Edits to an antibody Fv modelled against formate dehydrogenase

The starting design was an antibody Fv, modelled on a largely helical sequence from Methylophaga aminisulfidivorans formate dehydrogenase, possibly a single domain. All structures and binding effects here were computed and would need experimental confirmation.

Target: MSLNQVETLVKMLNQITANNTAYETNEAAERVANHITRFWARSMKEDLQEYVEAGGDDLSPVSEMAANIVINNMKEKTPATA

Starting design: VH: QVQLVQSGAEVKKPGASVKVSCKASGYSLEDDPNSWVRQAPGQGLEWMGVILDEDDTAYAQKLQGRVTMTTDTSTSTAYMELRSLRSDDTAVYYCARFTEGDESVWGQGTTVTVSS VL: DIQMTQSPSSLSASVGDRVTITCRASEDIGMMISWYQQKPGKAPKLLIYAMDRLGTGVPSRFSGSGSGTDFTLTISSLQPEDFATYYCQQLYDDFTFGQGTKLEIK

Here is the predicted structure of the unmutated complex.
């Protein structure tokens, strides 16, 4: 994965959550996570997971909450056998 | 790496339906959204909708009720069906995988012609 | 749906000109905009992603800028192969496109 692409994903997530300040923090994180789960390509969601699991720390607090929800959604699904 | 290969051109009568296929190779469609976009002759690109899985789709409002998107993960194939065809549905239909990075991929397009 | 209003709808220019194409989003989309080039009979080709990042193999004469609701694609010195139709696309919510800008040789 490219560092440029991961840096871009992190920046985009922070911008999305910053645009949701009209919602309470937990609700904003859930709304953003549901959007990312539905609309972001699997490779983008996997890159976000790798960033978080490697100890990346450039996510805002709300973005970190959203990312953890996205990651948990991926872990809770049983993917079809390839 | 990832390729999207679409089914061939179709000629249909008004009132009929068309189902276009889009096979992903080098990657699984599981948890990977697939979008459909169309372009009428001489016109711009029109986003039609996106499918993640059978329970999780979003369609452009003007097509709601006439379009159905499905996937078959065992064959890595996405489908778009447009019903009650009209002459203004004549277009090239693309499937696409959009990313917020340099990994967006488009199918080659499928021409659908609706004529009486 | 987020509306993307692209202008101008068509543009005539000469090789070597600086060209500017704009898009306005109906809502704040942050940096979640892509720009595409399309030639007749071909699928669109990605030029710019994430507002200002160059796609792979895209010449550096292409650049993107903006923020929030106002975005610009710039071609700094137009080349003969740049005569095409250009589209913006927002990726913030759904994936709607601008109406397109046809760039023609003068």
């Amino acid at each position: 994965m490219s560092l440029n692409q991961v840096e871009t994903l992190v920046k985009m997530l922070n911008q999305i959550t910053a645009n949701n300040t009209a919602y309470e923090t937990n609700e904003a994180a859930e709304r953003v996570a549901n959007h990312i789960t539905r609309f972001w390509a699997r490779s983008m969601k996997e890159d976000l997971q790798e960033y978080v699991e490697a100890g990346g720390d450039d996510l805002s607090p709300v973005s970190e909450m959203a990312a953890n929800i996205v990651i948990n959604n991926m872990k809770e699904k049983t993917p079809a056998t390839a | 790496q990832v390729q999207l290969v679409q089914s061939g051109a179709e000629v249909k009568k008004p009132g009929a339906s068309v189902k276009v296929s889009c096979k992903a190779s080098g990657y699984s469609l599981e948890d990977d959204p697939n979008s459909w976009v169309r372009q009428a002759p001489g016109q711009g690109l029109e986003w039609m909708g996106v499918i993640l899985d059978e329970d999780d789709t979003a369609y452009a409002q003007k097509l709601q009720g006439r379009v159905t998107m499905t996937t078959d993960t065992s064959t890595s194939t996405a489908y778009m069906e447009l019903r009650s065809l009209r002459s203004d549905d004549t277009a090239v239909y693309y499937c696409a995988r959009f990313t917020e990075g340099d990994e967006s991929v488009w199918g080659q397009g499928t021409t659908v012609t609706v004529s009486s | 749906d987020i509306q993307m209003t692209q202008s101008p709808s068509s543009l005539s220019a000469s090789v070597g000109d600086r060209v500017t194409i704009t898009c306005r989003a109906s809502e704040d989309i942050g940096m979640m905009i892509s720009w595409y080039q399309q030639k007749p009979g071909k699928a669109p080709k990605l030029l710019i992603y994430a507002m200002d990042r160059l796609g792979t193999g895209v010449p550096s004469r292409f650049s993107g800028s903006g923020s929030g609701t106002d975005f610009t694609l710039t071609i700094s010195s137009l080349q003969p192969e740049d005569f095409a139709t250009y589209y913006c696309q927002q990726l913030y919510d759904d994936f709607t496109f601008g109406q397109g800008t046809k760039l023609e040789i003068k």

HC and LC mark the binder's heavy and light chains, each numbered sequentially; unprefixed residues are the target's. The heavy-chain loops lay over Arg38 to Lys45, with HC Pro33 against the turn at Trp40 and HC Asp56 paired with Arg38. The light chain covered the helix bearing Met12 and Ile16.

Design 1. HC p.Pro33Ala replaced a CDR-H1 ring that rested on Arg38, Phe39 and Trp40. The binder with this edit was predicted to underperform the running best, still the starting design. No reliable pose emerged. Alanine probably offered less surface and loop rigidity.

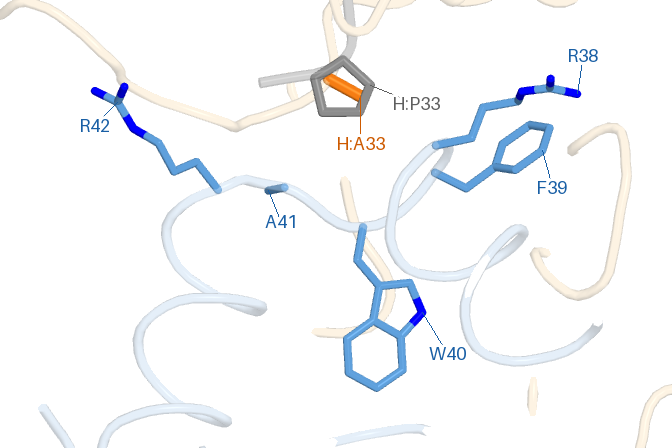
HC p.Pro33Ala, overlaid on the earlier pose near Arg38, Phe39 and Trp40, with the old side chain gray, the new one orange and target residues blue. These views use one predicted model apiece and draw its polar contacts as dashes; the text follows the consensus of the predictions, so the two can differ.

Design 2. HC p.Arg97Met and HC p.Glu103Leu replaced charged CDR-H3 residues, both hydrogen-bonded to Ser43. Following these edits, the modelled complex was about equally stable, and neither was kept. The binder sat differently, and neither nonpolar replacement held a lasting contact. The Ser43 bonds appeared dispensable, although the changed pose clouded that reading.

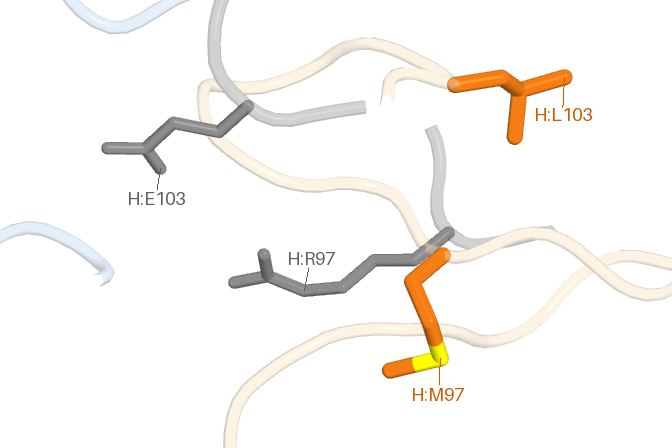
HC p.Arg97Met and HC p.Glu103Leu, with the old binder overlaid on the new pose and no target residue near enough to draw.

Design 3. HC p.Asp31Asn neutralized a CDR-H1 residue that lay against Arg42 and bonded through its backbone to Lys45. After this edit, the binder was expected to bind tighter, and it became the running best. HC Asn31 kept those contacts, touched Met74, and hydrogen-bonded to Thr78 and the Met74 backbone. Unlike a carboxylate, an amide can donate hydrogen bonds, which may explain the gain.

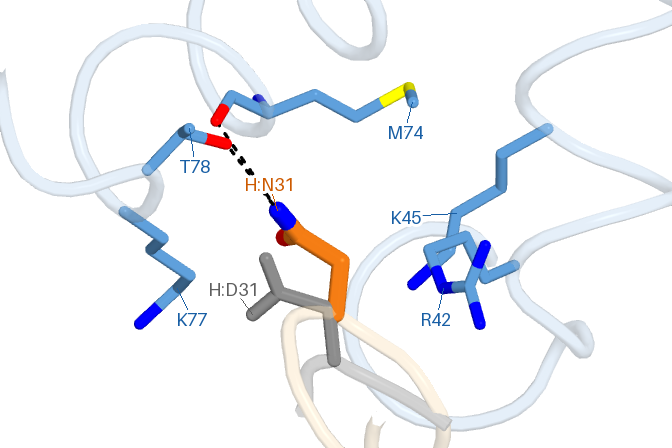
HC p.Asp31Asn among Arg42, Lys45, Met74 and Thr78.

Design 4. HC p.Thr99Ser removed a methyl group from a CDR-H3 residue touching Ala41 and Met44. The binder with serine was predicted to roughly match the running best and was not kept. Serine only grazed both residues, suggesting that this packing contributed little.

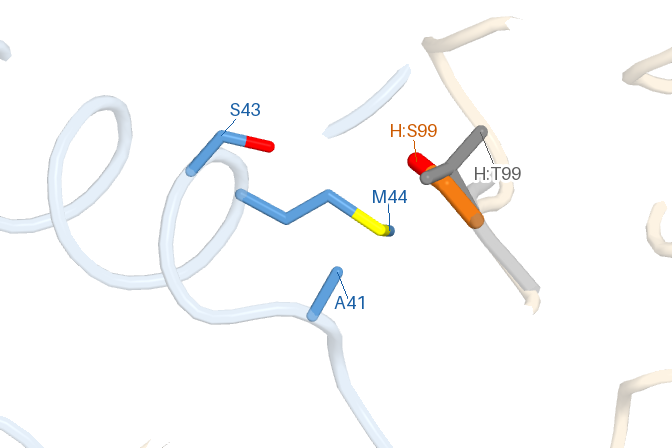
HC p.Thr99Ser beside Ala41, Ser43 and Met44.

Design 5. HC p.Asp56Glu lengthened a CDR-H2 acid paired with Arg38 and Lys77, while LC p.Tyr92Phe removed a CDR-L3 hydroxyl. The tyrosine had touched Ile16 and hydrogen-bonded to Asn19 and, through its backbone, His35. Following these edits, the modelled complex was far less stable. No dependable pose was found. Altered salt-bridge geometry or the missing hydroxyl could have been responsible.

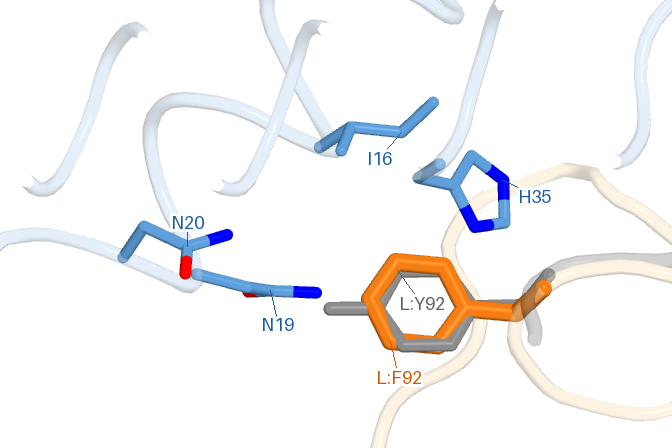
LC p.Tyr92Phe near Ile16, Asn19 and His35.

Design 6. HC p.Glu54Tyr replaced a CDR-H2 residue with no consistent contact, and HC p.Gly101Ala a CDR-H3 residue that brushed Met44. After these edits, the binder was expected to bind more loosely. The tyrosine met Arg42 and Lys77 and the alanine met Gln5, but HC Asn31 lost its bonds to Lys45 and Met74. The new packing may have come at CDR-H1's expense.

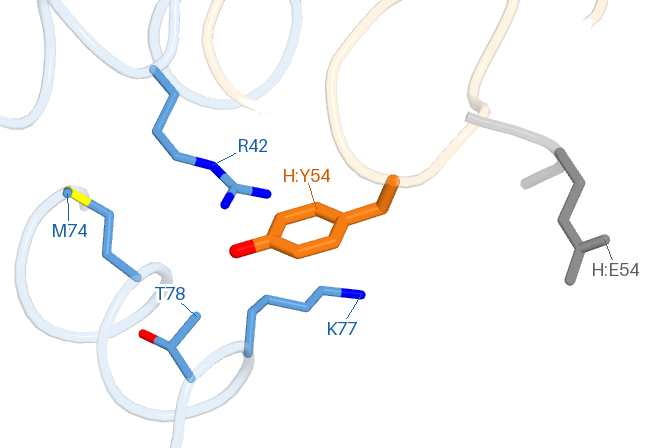
HC p.Glu54Tyr near Arg42, Met74 and Lys77, with the old binder overlaid on the new pose.

Design 7. HC p.Pro33Leu put a flexible, branched side chain where proline had nestled against Arg38 through Ala41. The binder with leucine was predicted to fall far short of the running best. The pose shifted, leucine reached only Phe39, and HC Asn31 lost its hold on Arg42, Lys45 and Met74. Hydrophobicity alone apparently could not replace proline's shape.

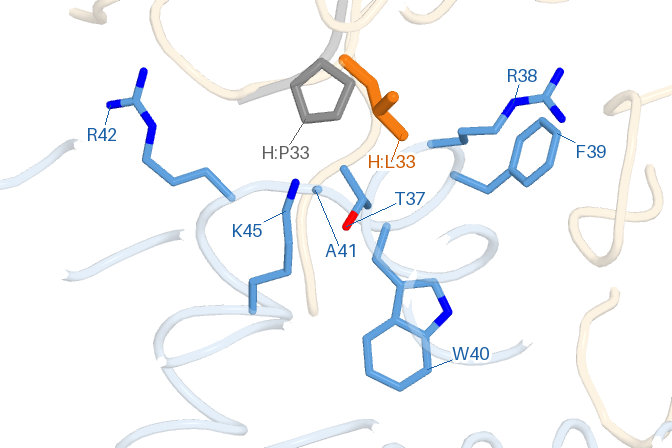
HC p.Pro33Leu beside the stretch from Thr37 to Arg42.

Design 8. HC p.Leu52Asn made polar a CDR-H2 residue resting on Thr37 and Lys77. Following this edit, the modelled complex was much less stable. Asparagine merely skimmed Thr37 and Arg38, and CDR-H1 lost backbone bonds to Arg42. Leucine probably suited the threonine methyl and the lysine's hydrocarbon stem better.

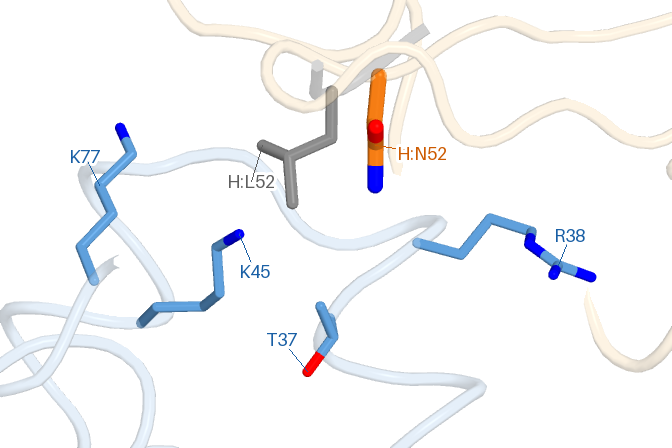
HC p.Leu52Asn near Thr37, Arg38 and Lys77.

Design 9. HC p.Glu54Tyr was tried alone, at a position without a persistent contact. After this edit, the binder was expected to bind far more loosely. Tyrosine found no steady partner, and CDR-H1 lost bonds to Arg42 and Lys45. Removing a negative charge near this basic surface may have mattered. The milder loss in design 6 suggested that HC Ala101 had partly compensated.

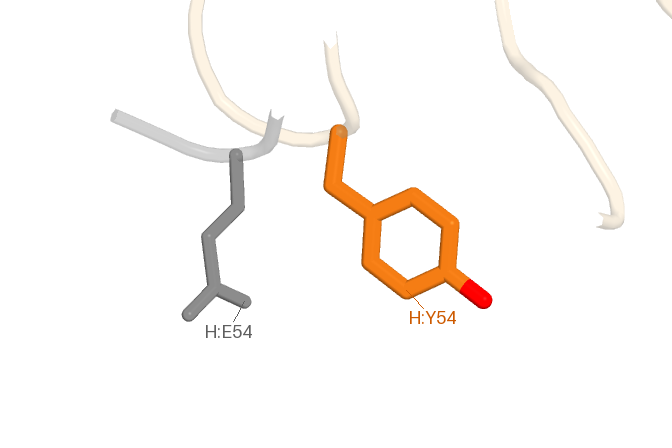
HC p.Glu54Tyr, with no target residue within drawing range.

Design 10. HC p.Pro33Trp placed the largest side chain at the proline's seat on Arg38 through Ala41. The binder with tryptophan was predicted to underperform the running best by a wide margin. It adopted another pose, with tryptophan touching Arg38 and bonding to its backbone. Smaller and larger replacements had all fared worse, pointing to a need for proline's compact, rigid ring.

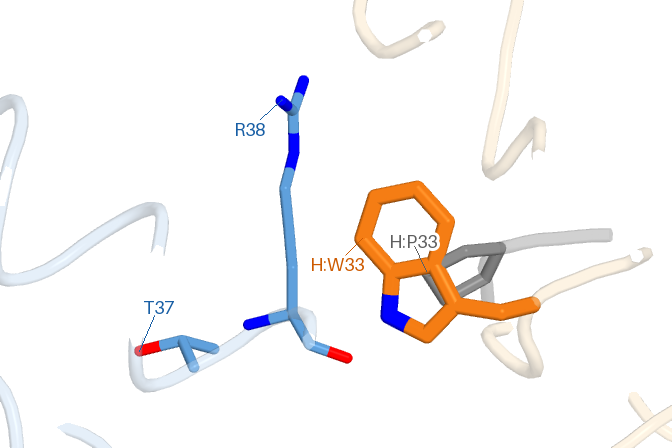
HC p.Pro33Trp near Thr37 and Arg38, with the old binder overlaid on the new pose.

Design 11. LC p.Gly30Glu added a charged side chain in CDR-L1, where glycine just reached Gln15. Following this edit, the modelled complex was far less stable. The binder could not be placed with confidence. Crowding or strain on a glycine-dependent backbone was plausible, but no contacts were available to test either.

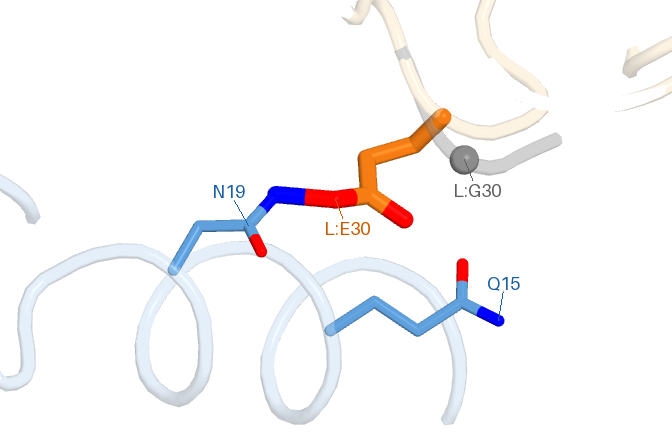
LC p.Gly30Glu near Gln15 and Asn19.

Design 12. HC p.Ser28Ala removed the hydroxyl from a CDR-H1 residue whose backbone bonded to Arg42. After this edit, the binder was expected to bind much more loosely. Alanine held no regular contact, HC Asn31 left Met74, and HC Pro33 left Ala41. Since alanine has the same backbone groups, the effect was probably indirect, through loop shape.

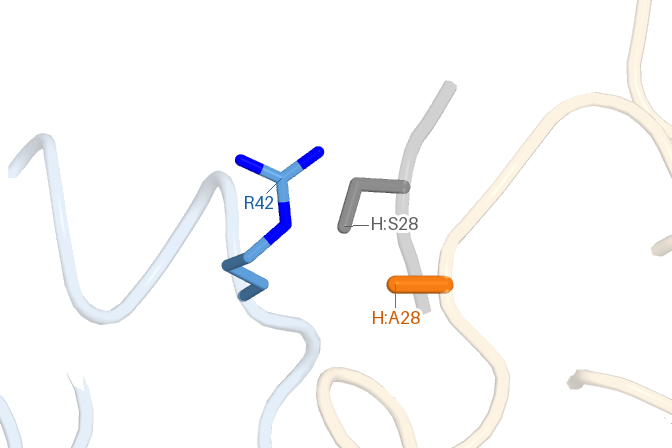
HC p.Ser28Ala beside Arg42.

Design 13. HC p.Glu100Pro and HC p.Gly101Ala changed the CDR-H3 tip, where glutamate lay on Met12 and Met44 and glycine grazed Met44. The binder with both edits was predicted to far outbind the running best and replaced it, retaining HC Asn31. Both new residues packed against the methionines. Removing a charge from this nonpolar patch and stiffening the loop probably helped, though the edits' shares were unresolved. The bonds from HC Ser28 to Arg42 and HC Asn31 to Met74 disappeared, so neither seemed essential.

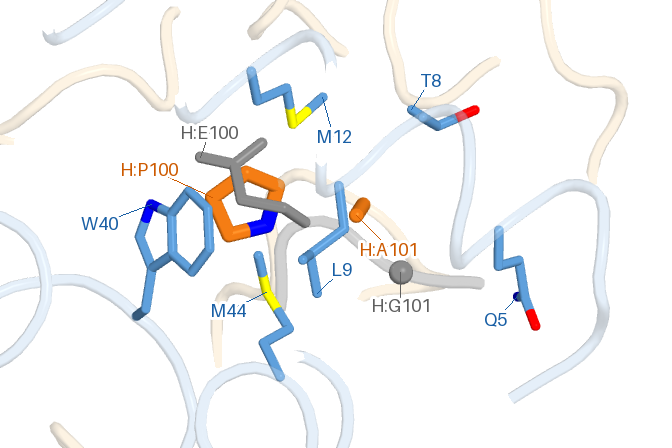
HC p.Glu100Pro and HC p.Gly101Ala near Met12, Trp40 and Met44.

Design 14. LC p.Tyr92Thr shortened a residue that lay against Ile16 and His35 and hydrogen-bonded to Asn19. Following this edit, the modelled complex was much less stable. Threonine retained only the backbone bond to His35, and LC Asp93 left Phe39. It was presumably too short to replace the ring or reach Asn19.

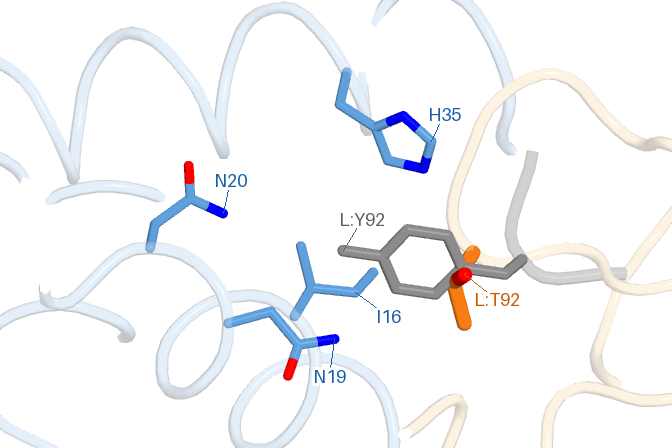
LC p.Tyr92Thr near Ile16, Asn19 and His35.

Design 15. HC p.Pro100Val exchanged the ring on Met12 and Met44 for a similarly sized nonpolar side chain. After this edit, the binder was expected to bind far more loosely. Valine touched both methionines, but HC Ala101 lost Met44. Proline therefore seemed to contribute backbone constraint as well as nonpolar surface.

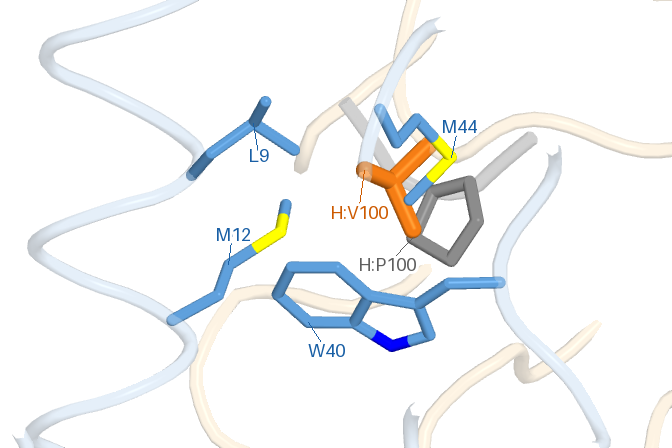
HC p.Pro100Val among Met12, Trp40 and Met44.

Design 16. LC p.Tyr92Trp enlarged the ring that contacted Ile16, Asn19 and His35. The binder with tryptophan was predicted to trail the running best badly. Tryptophan added Val32 but lacked the Asn19 bond, and the pose moved, costing CDR-H1 contacts with Arg42 and Lys45. Every replacement here had lacked the phenolic hydroxyl, suggesting that both it and ring size mattered.

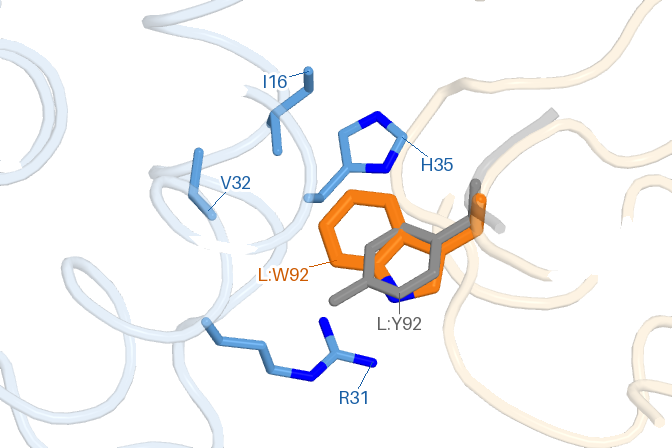
LC p.Tyr92Trp near Ile16, Val32 and His35, with the old binder overlaid on the new pose.

Design 17. HC p.Asp56Tyr replaced the acid paired with Arg38, and LC p.Ala50Met extended a CDR-L2 residue that brushed Thr8 and Met12. Following these edits, the modelled complex was far less stable. Tyrosine met Thr37 and Arg38 without a salt bridge. Methionine settled on Thr8 and Met12, while LC Met31 lost both. Either the lost charge pair or competition between the binder's methionines could have been the cause.

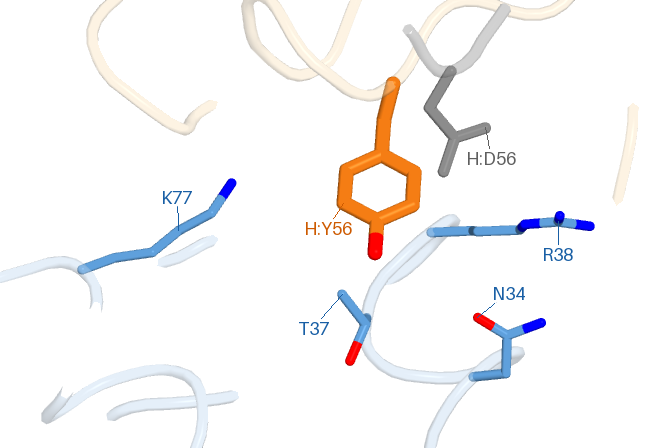
HC p.Asp56Tyr near Thr37, Arg38 and Lys77.

Design 18. HC p.Arg97Lys and HC p.Asp102Lys replaced CDR-H3 residues hydrogen-bonded to Ser43 and Gln5, respectively. After these edits, the binder was expected to bind about as before, and neither was kept. HC Lys97 scarcely reached Ala41 and Ser43, while HC Lys102 formed a salt bridge with Asp47. The new pairing may have offset the lost bonds.

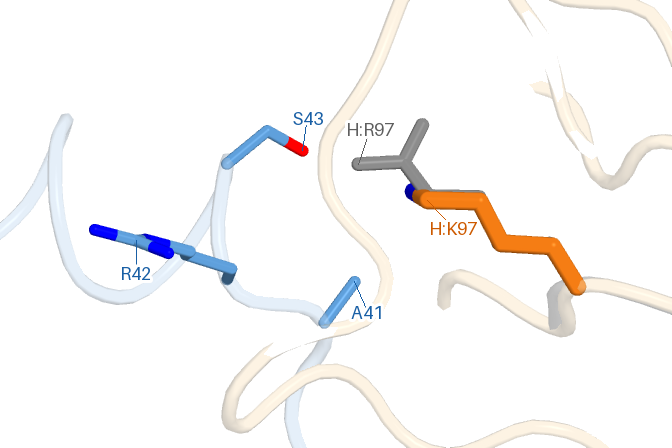
HC p.Arg97Lys near Ala41, Arg42 and Ser43.

The best overall was design 13, carrying HC p.Asp31Asn, HC p.Glu100Pro and HC p.Gly101Ala. It had a confidently modelled interface and was predicted to bind far better than the starting design.

Final design: VH: QVQLVQSGAEVKKPGASVKVSCKASGYSLENDPNSWVRQAPGQGLEWMGVILDEDDTAYAQKLQGRVTMTTDTSTSTAYMELRSLRSDDTAVYYCARFTPADESVWGQGTTVTVSS VL: DIQMTQSPSSLSASVGDRVTITCRASEDIGMMISWYQQKPGKAPKLLIYAMDRLGTGVPSRFSGSGSGTDFTLTISSLQPEDFATYYCQQLYDDFTFGQGTKLEIK

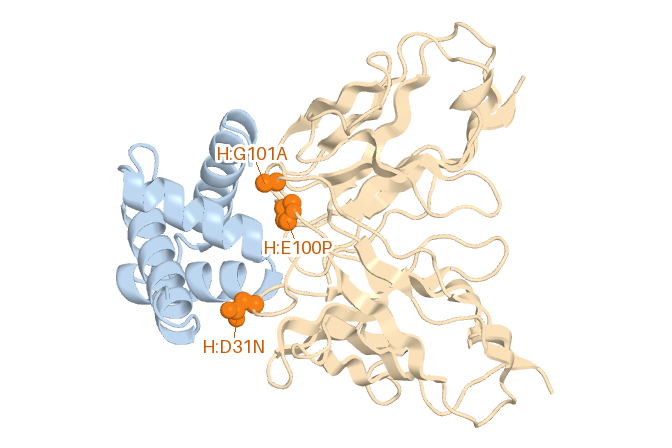
The whole final complex, with the target pale blue, the binder pale orange and side chains differing from the start as orange spheres.

For this target, the predictions favored compact, rigid, nonpolar residues at the centre: HC Pro33 against Phe39 and Trp40, and HC Pro100 with HC Ala101 over Met12 and Met44. Around these, they favored a neutral amide at HC 31, leucine at HC 52 against Thr37, and tyrosine at LC 92 spanning Ile16, Asn19 and His35. The best design also kept HC Asp56 paired with Arg38 and LC Met31 and LC Met32 on the Met12 helix, though none was edited alone. HC 97, 99, 102 and 103 appeared more tolerant. The predictions argued against replacing either proline, resizing LC Tyr92, making HC 52 polar, or placing alanine at HC 28, tyrosine at HC 54 or glutamate at LC 30. Added bulk that gained local contacts while displacing established ones was generally disfavored.